Scientist: The target is the RCK C-terminal domain of putative transport protein KPN78578_40470 from Klebsiella pneumoniae subsp. pneumoniae.

Target sequence: RFEESSGNGHAHLHTINVRVENPNLNQMAIQDVPMLNNDNIVCSRLKRGELLMVPAPGTLIQAGDLLHLVGRPEDLHNAQLVIGQ

Starting minibinder: SEKESLKTIKKLLKIIKDNEKIPEEILEKITRKIARKLKKLSKKNLKEVIKIAKKIKKKYQKVALKKSEDDINADLKIYRLHFLIHRAKRLANQ

Colleague: All structures and outcomes here are a model's predictions, plausible but unconfirmed by experiment.

Scientist: What happens when the binder takes the swaps A64Q and R80M?

Colleague: That mutant ranks worse, so the starting design remains the template. The backbone of binder Ala64 hydrogen-bonds to target Arg45, whereas Gln64 only grazes it. Met80 trades target Leu13 for Phe2, the binder shifts, and its Asp75 loses a salt bridge to Arg45. Loosening that grip may be the cost.

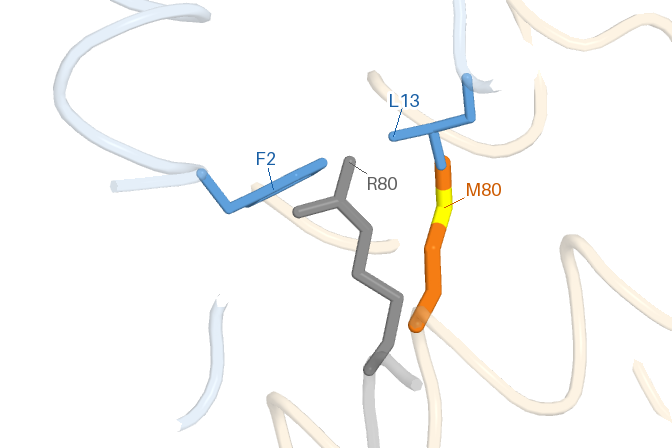
R80M with target Phe2 and Leu13; in close-ups, old side chains are gray, new ones orange and target residues blue. Each close-up shows one of several predicted models, with close polar atoms joined by dashes; the text counts only contacts that most of the models share.

Scientist: And I72L with R90Y?

Colleague: Predicted affinity is lower. On the binder's fourth helix, Ile72 rests against target Thr15, which leucine hardly reaches. Neutral tyrosine also gives up Arg90's salt bridge to target Asp39. Either loss could matter.

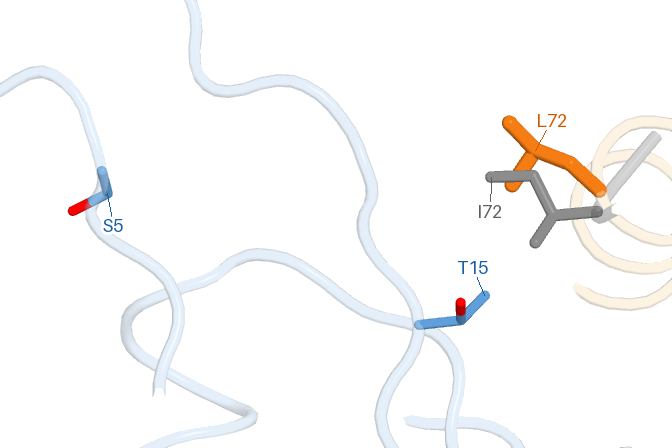
I72L with target Ser5 and Thr15.

Scientist: What about E4K and L65I?

Colleague: The pair is computed to be favorable and enters the template. Binder position 4 has no lasting target contact either way. In the third helix, Ile65 keeps leucine's contacts with target Met53 and Val54 but exchanges Leu52 for Arg45. The binder's Asp71 backbone and Asp75 gain hydrogen bonds to target Arg45 and His68, respectively. The branched side chain may seat this region better, though neither swap is tested alone.

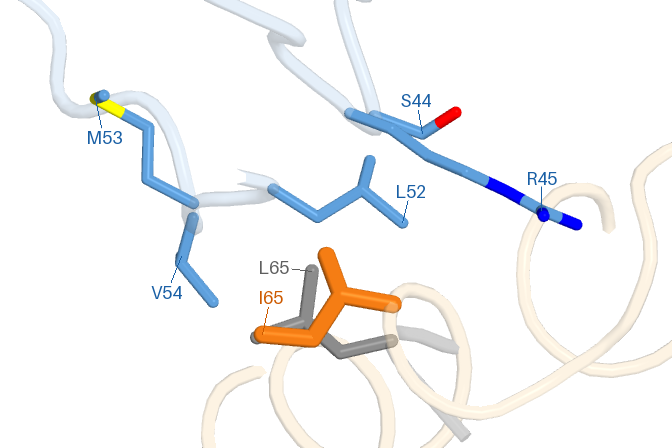
L65I with target Arg45, Leu52, Met53 and Val54.

Scientist: How do R32L and E69F fare?

Colleague: This mutant ranks better and becomes the template. Binder Arg32 only brushes target His10, and leucine makes no stable contact. In the binder's loop, Glu69's hydrogen bond to target Asn17 gives way to a phenyl ring nestled against Asn17, Arg45, Leu52, Leu66 and His68. Covering that partly hydrophobic patch plausibly explains the gain, although Leu32 could contribute.

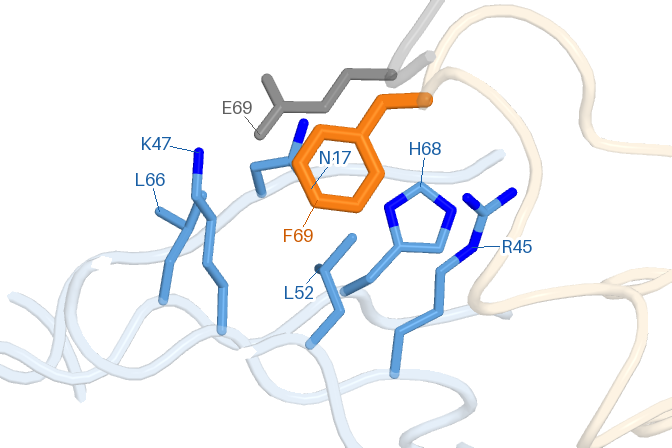
E69F with target Asn17, Arg45, Leu52, Leu66 and His68.

Scientist: What do K29Y and I78L do?

Colleague: Predicted affinity is far lower, and the template stays. Binder position 29 remains off the interface, while either residue at 78 just skims target Val42 and Ser44. Some packing disappears elsewhere, including binder Phe69 against target Leu66, but the swapped residues' own contacts don't explain the drop.

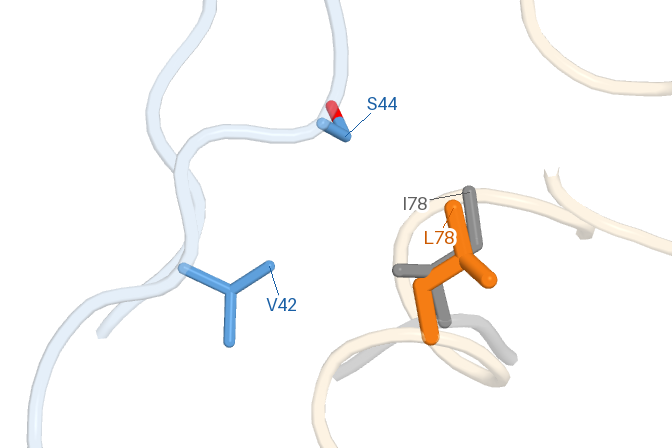
I78L with target Val42 and Ser44.

Scientist: And E24Q with R80A?

Colleague: The ranking is about the same, so neither is kept. Binder Gln24 preserves glutamate's hydrogen bond to the backbone of target Leu13, suggesting the charge is unnecessary. Ala80 loses arginine's packing on Leu13, perhaps offset by new contacts from binder Glu28 to target Phe2, His10 and Ala11.

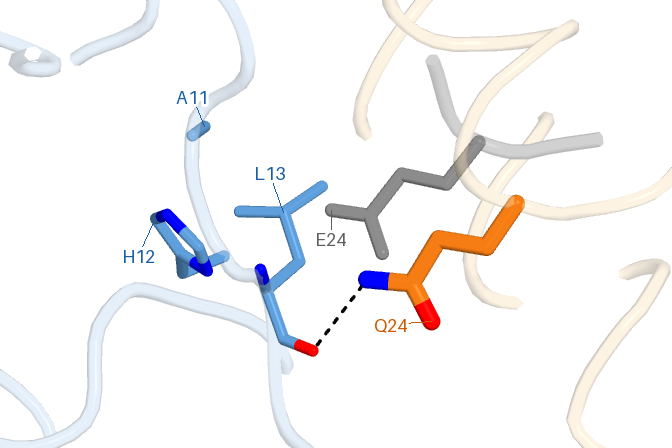
E24Q with target Ala11, His12 and Leu13.

Scientist: Suppose the swaps are I65F and F69I?

Colleague: They are computed to be strongly unfavorable. Binder Phe65 adds contact with target Leu52, but Ile69 reaches only Asn17 and His68, leaving Arg45, Leu52 and Leu66. Binder His82 also releases target Asp39. Isoleucine may be too short to replace the ring, or position 65 may be crowded.

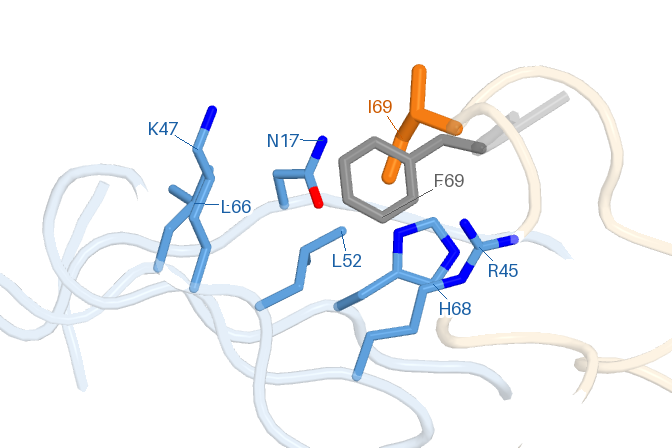
F69I with target Asn17, Arg45, Leu52, Leu66 and His68.

Scientist: What comes of K67A and H86S?

Colleague: Predicted affinity is essentially unchanged, as is the template. Binder position 67 bonds to target Arg45 through its backbone, which alanine does too. Ser86 replaces histidine's packing against target Asp39 with a hydrogen bond, apparently an even trade.

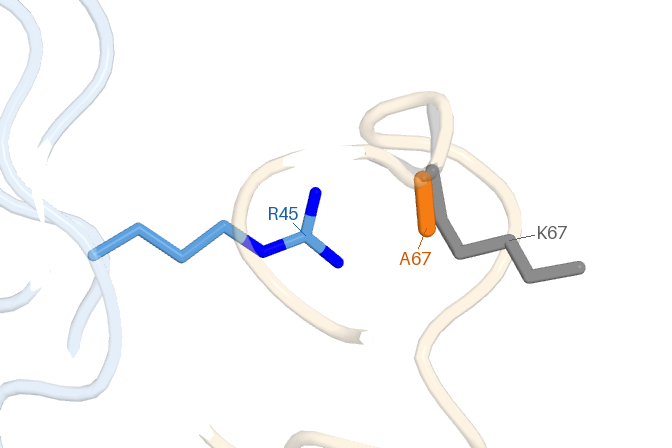
K67A with target Arg45.

Scientist: How about F69W and L76E?

Colleague: That mutant ranks worse. The larger ring at binder position 69 picks up target Lys47 but leaves Arg45 and Leu52. Glu76 still lies against target Leu13, putting a charge where leucine offers a hydrophobic partner. Binder Arg80 also comes near target Arg72, a possible source of repulsion.

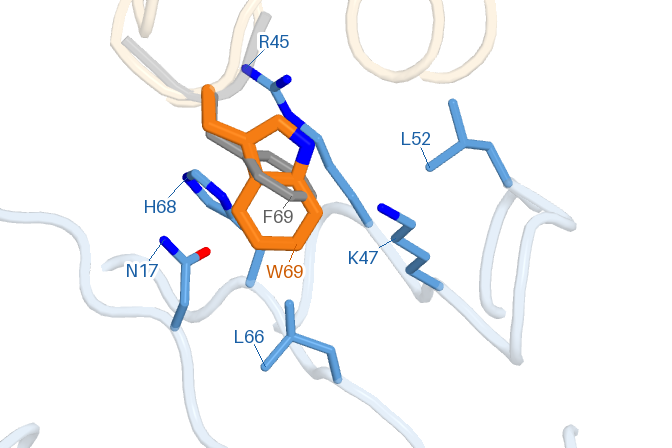
F69W with target Arg45, Lys47, Leu52 and Leu66.

Scientist: And E24W together with R80D?

Colleague: Predicted affinity is much lower. Binder Trp24 loses the hydrogen bond to target Leu13's backbone, and Asp80 leaves Leu13 too, both turning to target His10. The binder moves, and its Ile72 comes off target Thr15. The new contacts seem a poor substitute for the original seating.

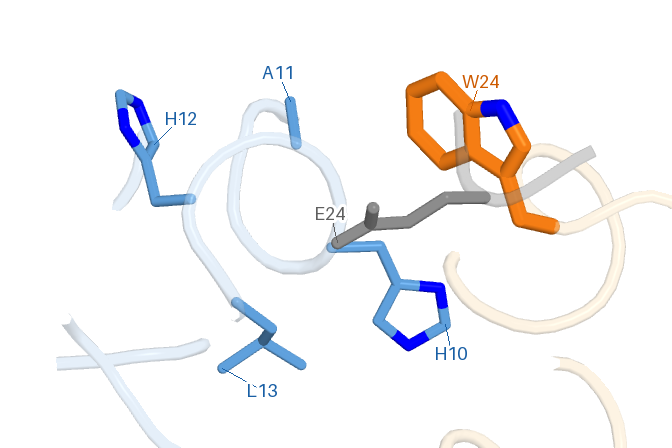
E24W with target His10 and Leu13.

Scientist: What is the effect of Y79N and H82Y?

Colleague: The mutant ranks far worse. Binder Tyr79 spreads across target Leu13, Asn40, Val42, Val70 and Gly71. The smaller, polar asparagine bonds to Val70's backbone but loses Asn40 and Gly71. Tyr82 keeps target Val42 but drops histidine's hydrogen bond to Asp39. Both probably weaken the fourth helix's hold.

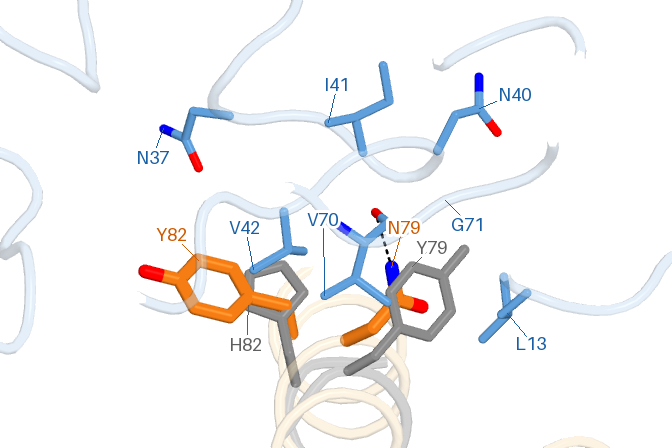
Y79N and H82Y with target Leu13, Asn40, Val42 and Val70.

Scientist: And D75T with H86L?

Colleague: These are computed to be highly unfavorable, and the model cannot place the binder reliably. In the template, binder Asp75 pairs with target Arg45 and hydrogen-bonds to Ser44 and His68, a network that neutral threonine is unlikely to sustain. Leu86 also replaces a polar neighbor of target Asp39, so the cause is uncertain.

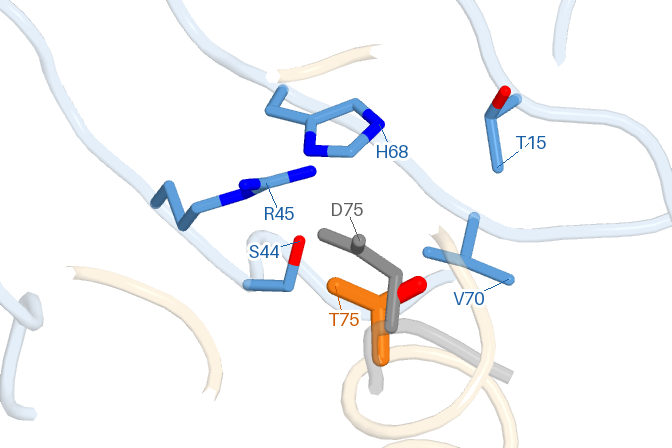
D75T with target Ser44, Arg45 and His68.

Scientist: Where do S68D and R80K land?

Colleague: They rank far worse. Binder Asp68 keeps serine's backbone bond to target Arg45 and adds a salt bridge to Lys47, but binder Lys67 and Asp71 lose their backbone bonds to Arg45. Lys80 scarcely reaches target Leu13. The new charge pair may pull the loop out of position.

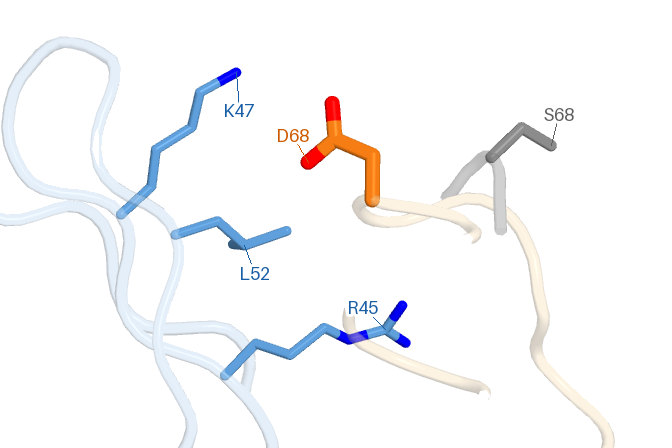
S68D with target Arg45, Lys47 and Leu52, the old binder overlaid on the new pose.

Scientist: What about E28A and Y79R?

Colleague: Much lower predicted affinity follows. Binder position 28 has no persistent contact before or after. Arg79 retains most of tyrosine's neighbors and adds a bond to target Asp39's backbone, but loses Gly71, while binder His82 loses its bond to Asp39. A flexible, charged chain probably suits this largely nonpolar patch less than a ring does.

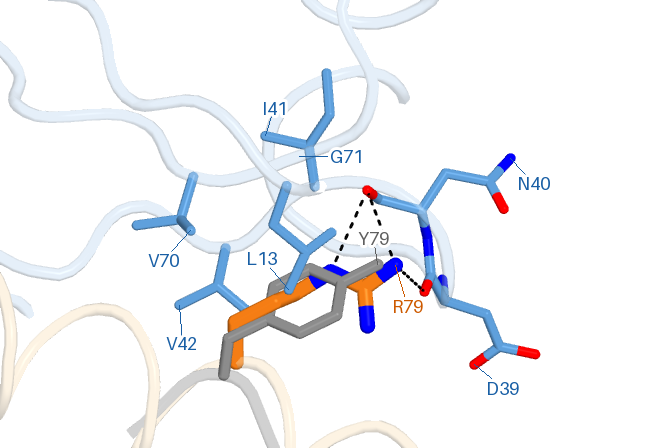
Y79R with target Leu13, Asp39, Asn40, Val42 and Gly71.

Scientist: And E28Q with A64P?

Colleague: The pair is computed to be very unfavorable. Binder Gln28 merely approaches target His10. Pro64 loses alanine's backbone bond and packing with target Arg45, binder Lys67 loses its bond there too, and the binder shifts. Proline lacks a backbone NH and may distort the end of the third helix.

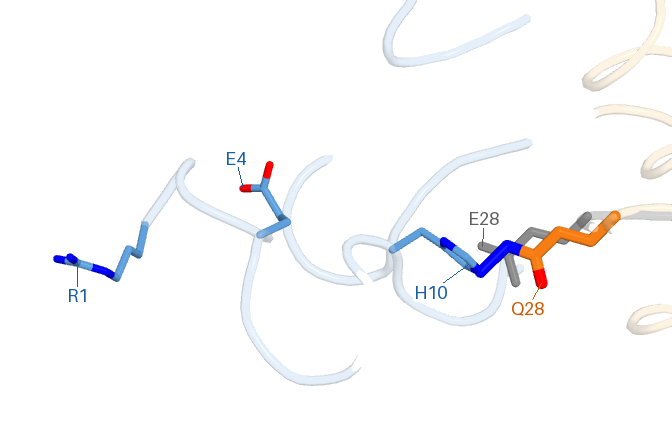
E28Q with target Arg1, Glu4 and His10.

Scientist: How do K67Y and R80K compare?

Colleague: This mutant ranks far below the template. Binder Tyr67 loses the backbone bond to target Arg45, and Lys80 moves from target Leu13 to His10. Since alanine preserves that bond, tyrosine's bulk may disturb the loop. However, both mutants containing R80K rank far worse, so it may contribute.

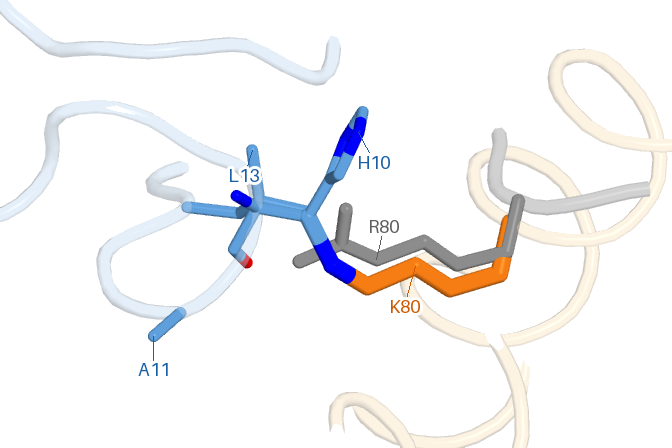
R80K with target His10, Ala11 and Leu13.

Scientist: What happens with Q61D and A64R?

Colleague: Predicted affinity is far lower, and no trustworthy binding arrangement emerges. In the template, binder Gln61 leans on target Val54 and Ala64 sits against Arg45. Aspartate is a poor partner for valine, and arginine could crowd and repel Arg45, though there are no reliable new contacts to check.

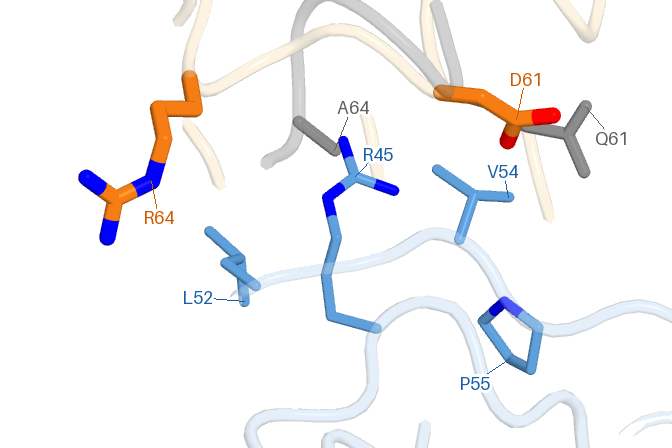
Q61D and A64R with target Arg45, Leu52, Val54 and Pro55.

Scientist: And S68P with Y79F?

Colleague: The mutant ranks about level, so the template stands. Binder Pro68 keeps the backbone bond to target Arg45. Phe79 preserves all of tyrosine's packing while losing the hydrogen bond to target Asn40's backbone, suggesting the ring matters more than the hydroxyl.

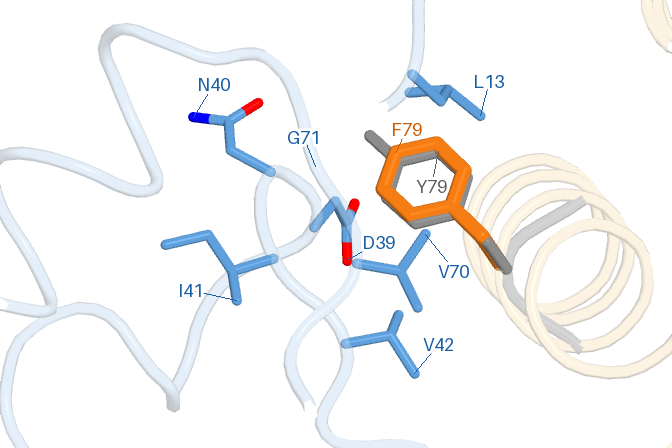
Y79F with target Leu13, Asn40, Val42, Val70 and Gly71.

Scientist: What do E28H and L32M bring?

Colleague: Predicted affinity barely changes, and neither is adopted. Both second-helix positions gain contacts: binder His28 bonds to target Gly9's backbone and lies against His10 and Ala11, while Met32 touches Gly9. Extra contact at this edge seems to add little.

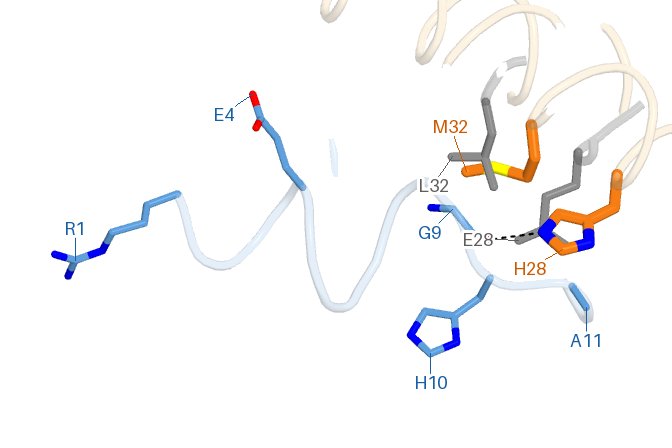
E28H and L32M with target Gly9, His10 and Ala11.

Scientist: Which design comes out best overall?

Colleague: The template carrying E4K, R32L, L65I and E69F. It ranks far better than the starting design, and its interface is predicted with confidence.

Final sequence: SEKKSLKTIKKLLKIIKDNEKIPEEILEKITLKIARKLKKLSKKNLKEVIKIAKKIKKKYQKVAIKKSFDDINADLKIYRLHFLIHRAKRLANQ

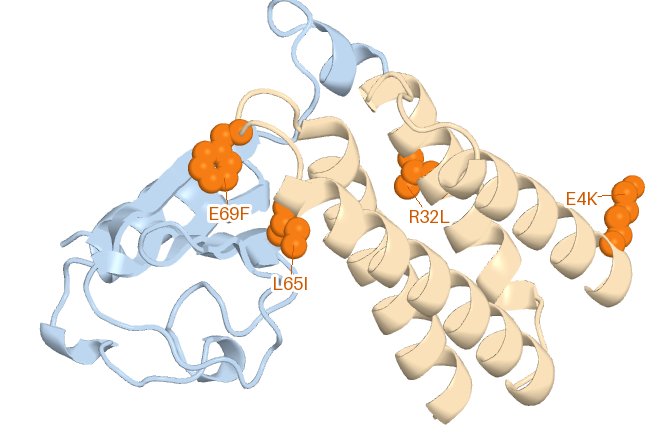
The final complex, with the target pale blue, the binder pale orange and side chains that differ from the start as orange spheres.

Scientist: So what does this target want from a binder?

Colleague: With the caveat that every swap comes paired, the predictions favor a binder that wraps target Arg45 in backbone hydrogen bonds from positions 64, 67, 68 and 71, with a salt bridge from Asp75. They favor a small residue at binder position 64, isoleucine at 65 against target Met53 and Val54, and phenylalanine at 69 over target Leu52 and Leu66.

Along the fourth helix, they favor hydrophobic Ile72 and Leu76 against target Thr15 and Leu13, tyrosine or phenylalanine at 79, and polar or positive partners for target Asp39 at 82, 86 and 90. At binder position 24, glutamate or glutamine can bond to target Leu13's backbone.

They disfavor bulk or proline at 64, charge at 76, removing the ring at 69 or 79, and losing Asp75. New contacts near target His10 or Lys47 do not appear to repay disturbing this core.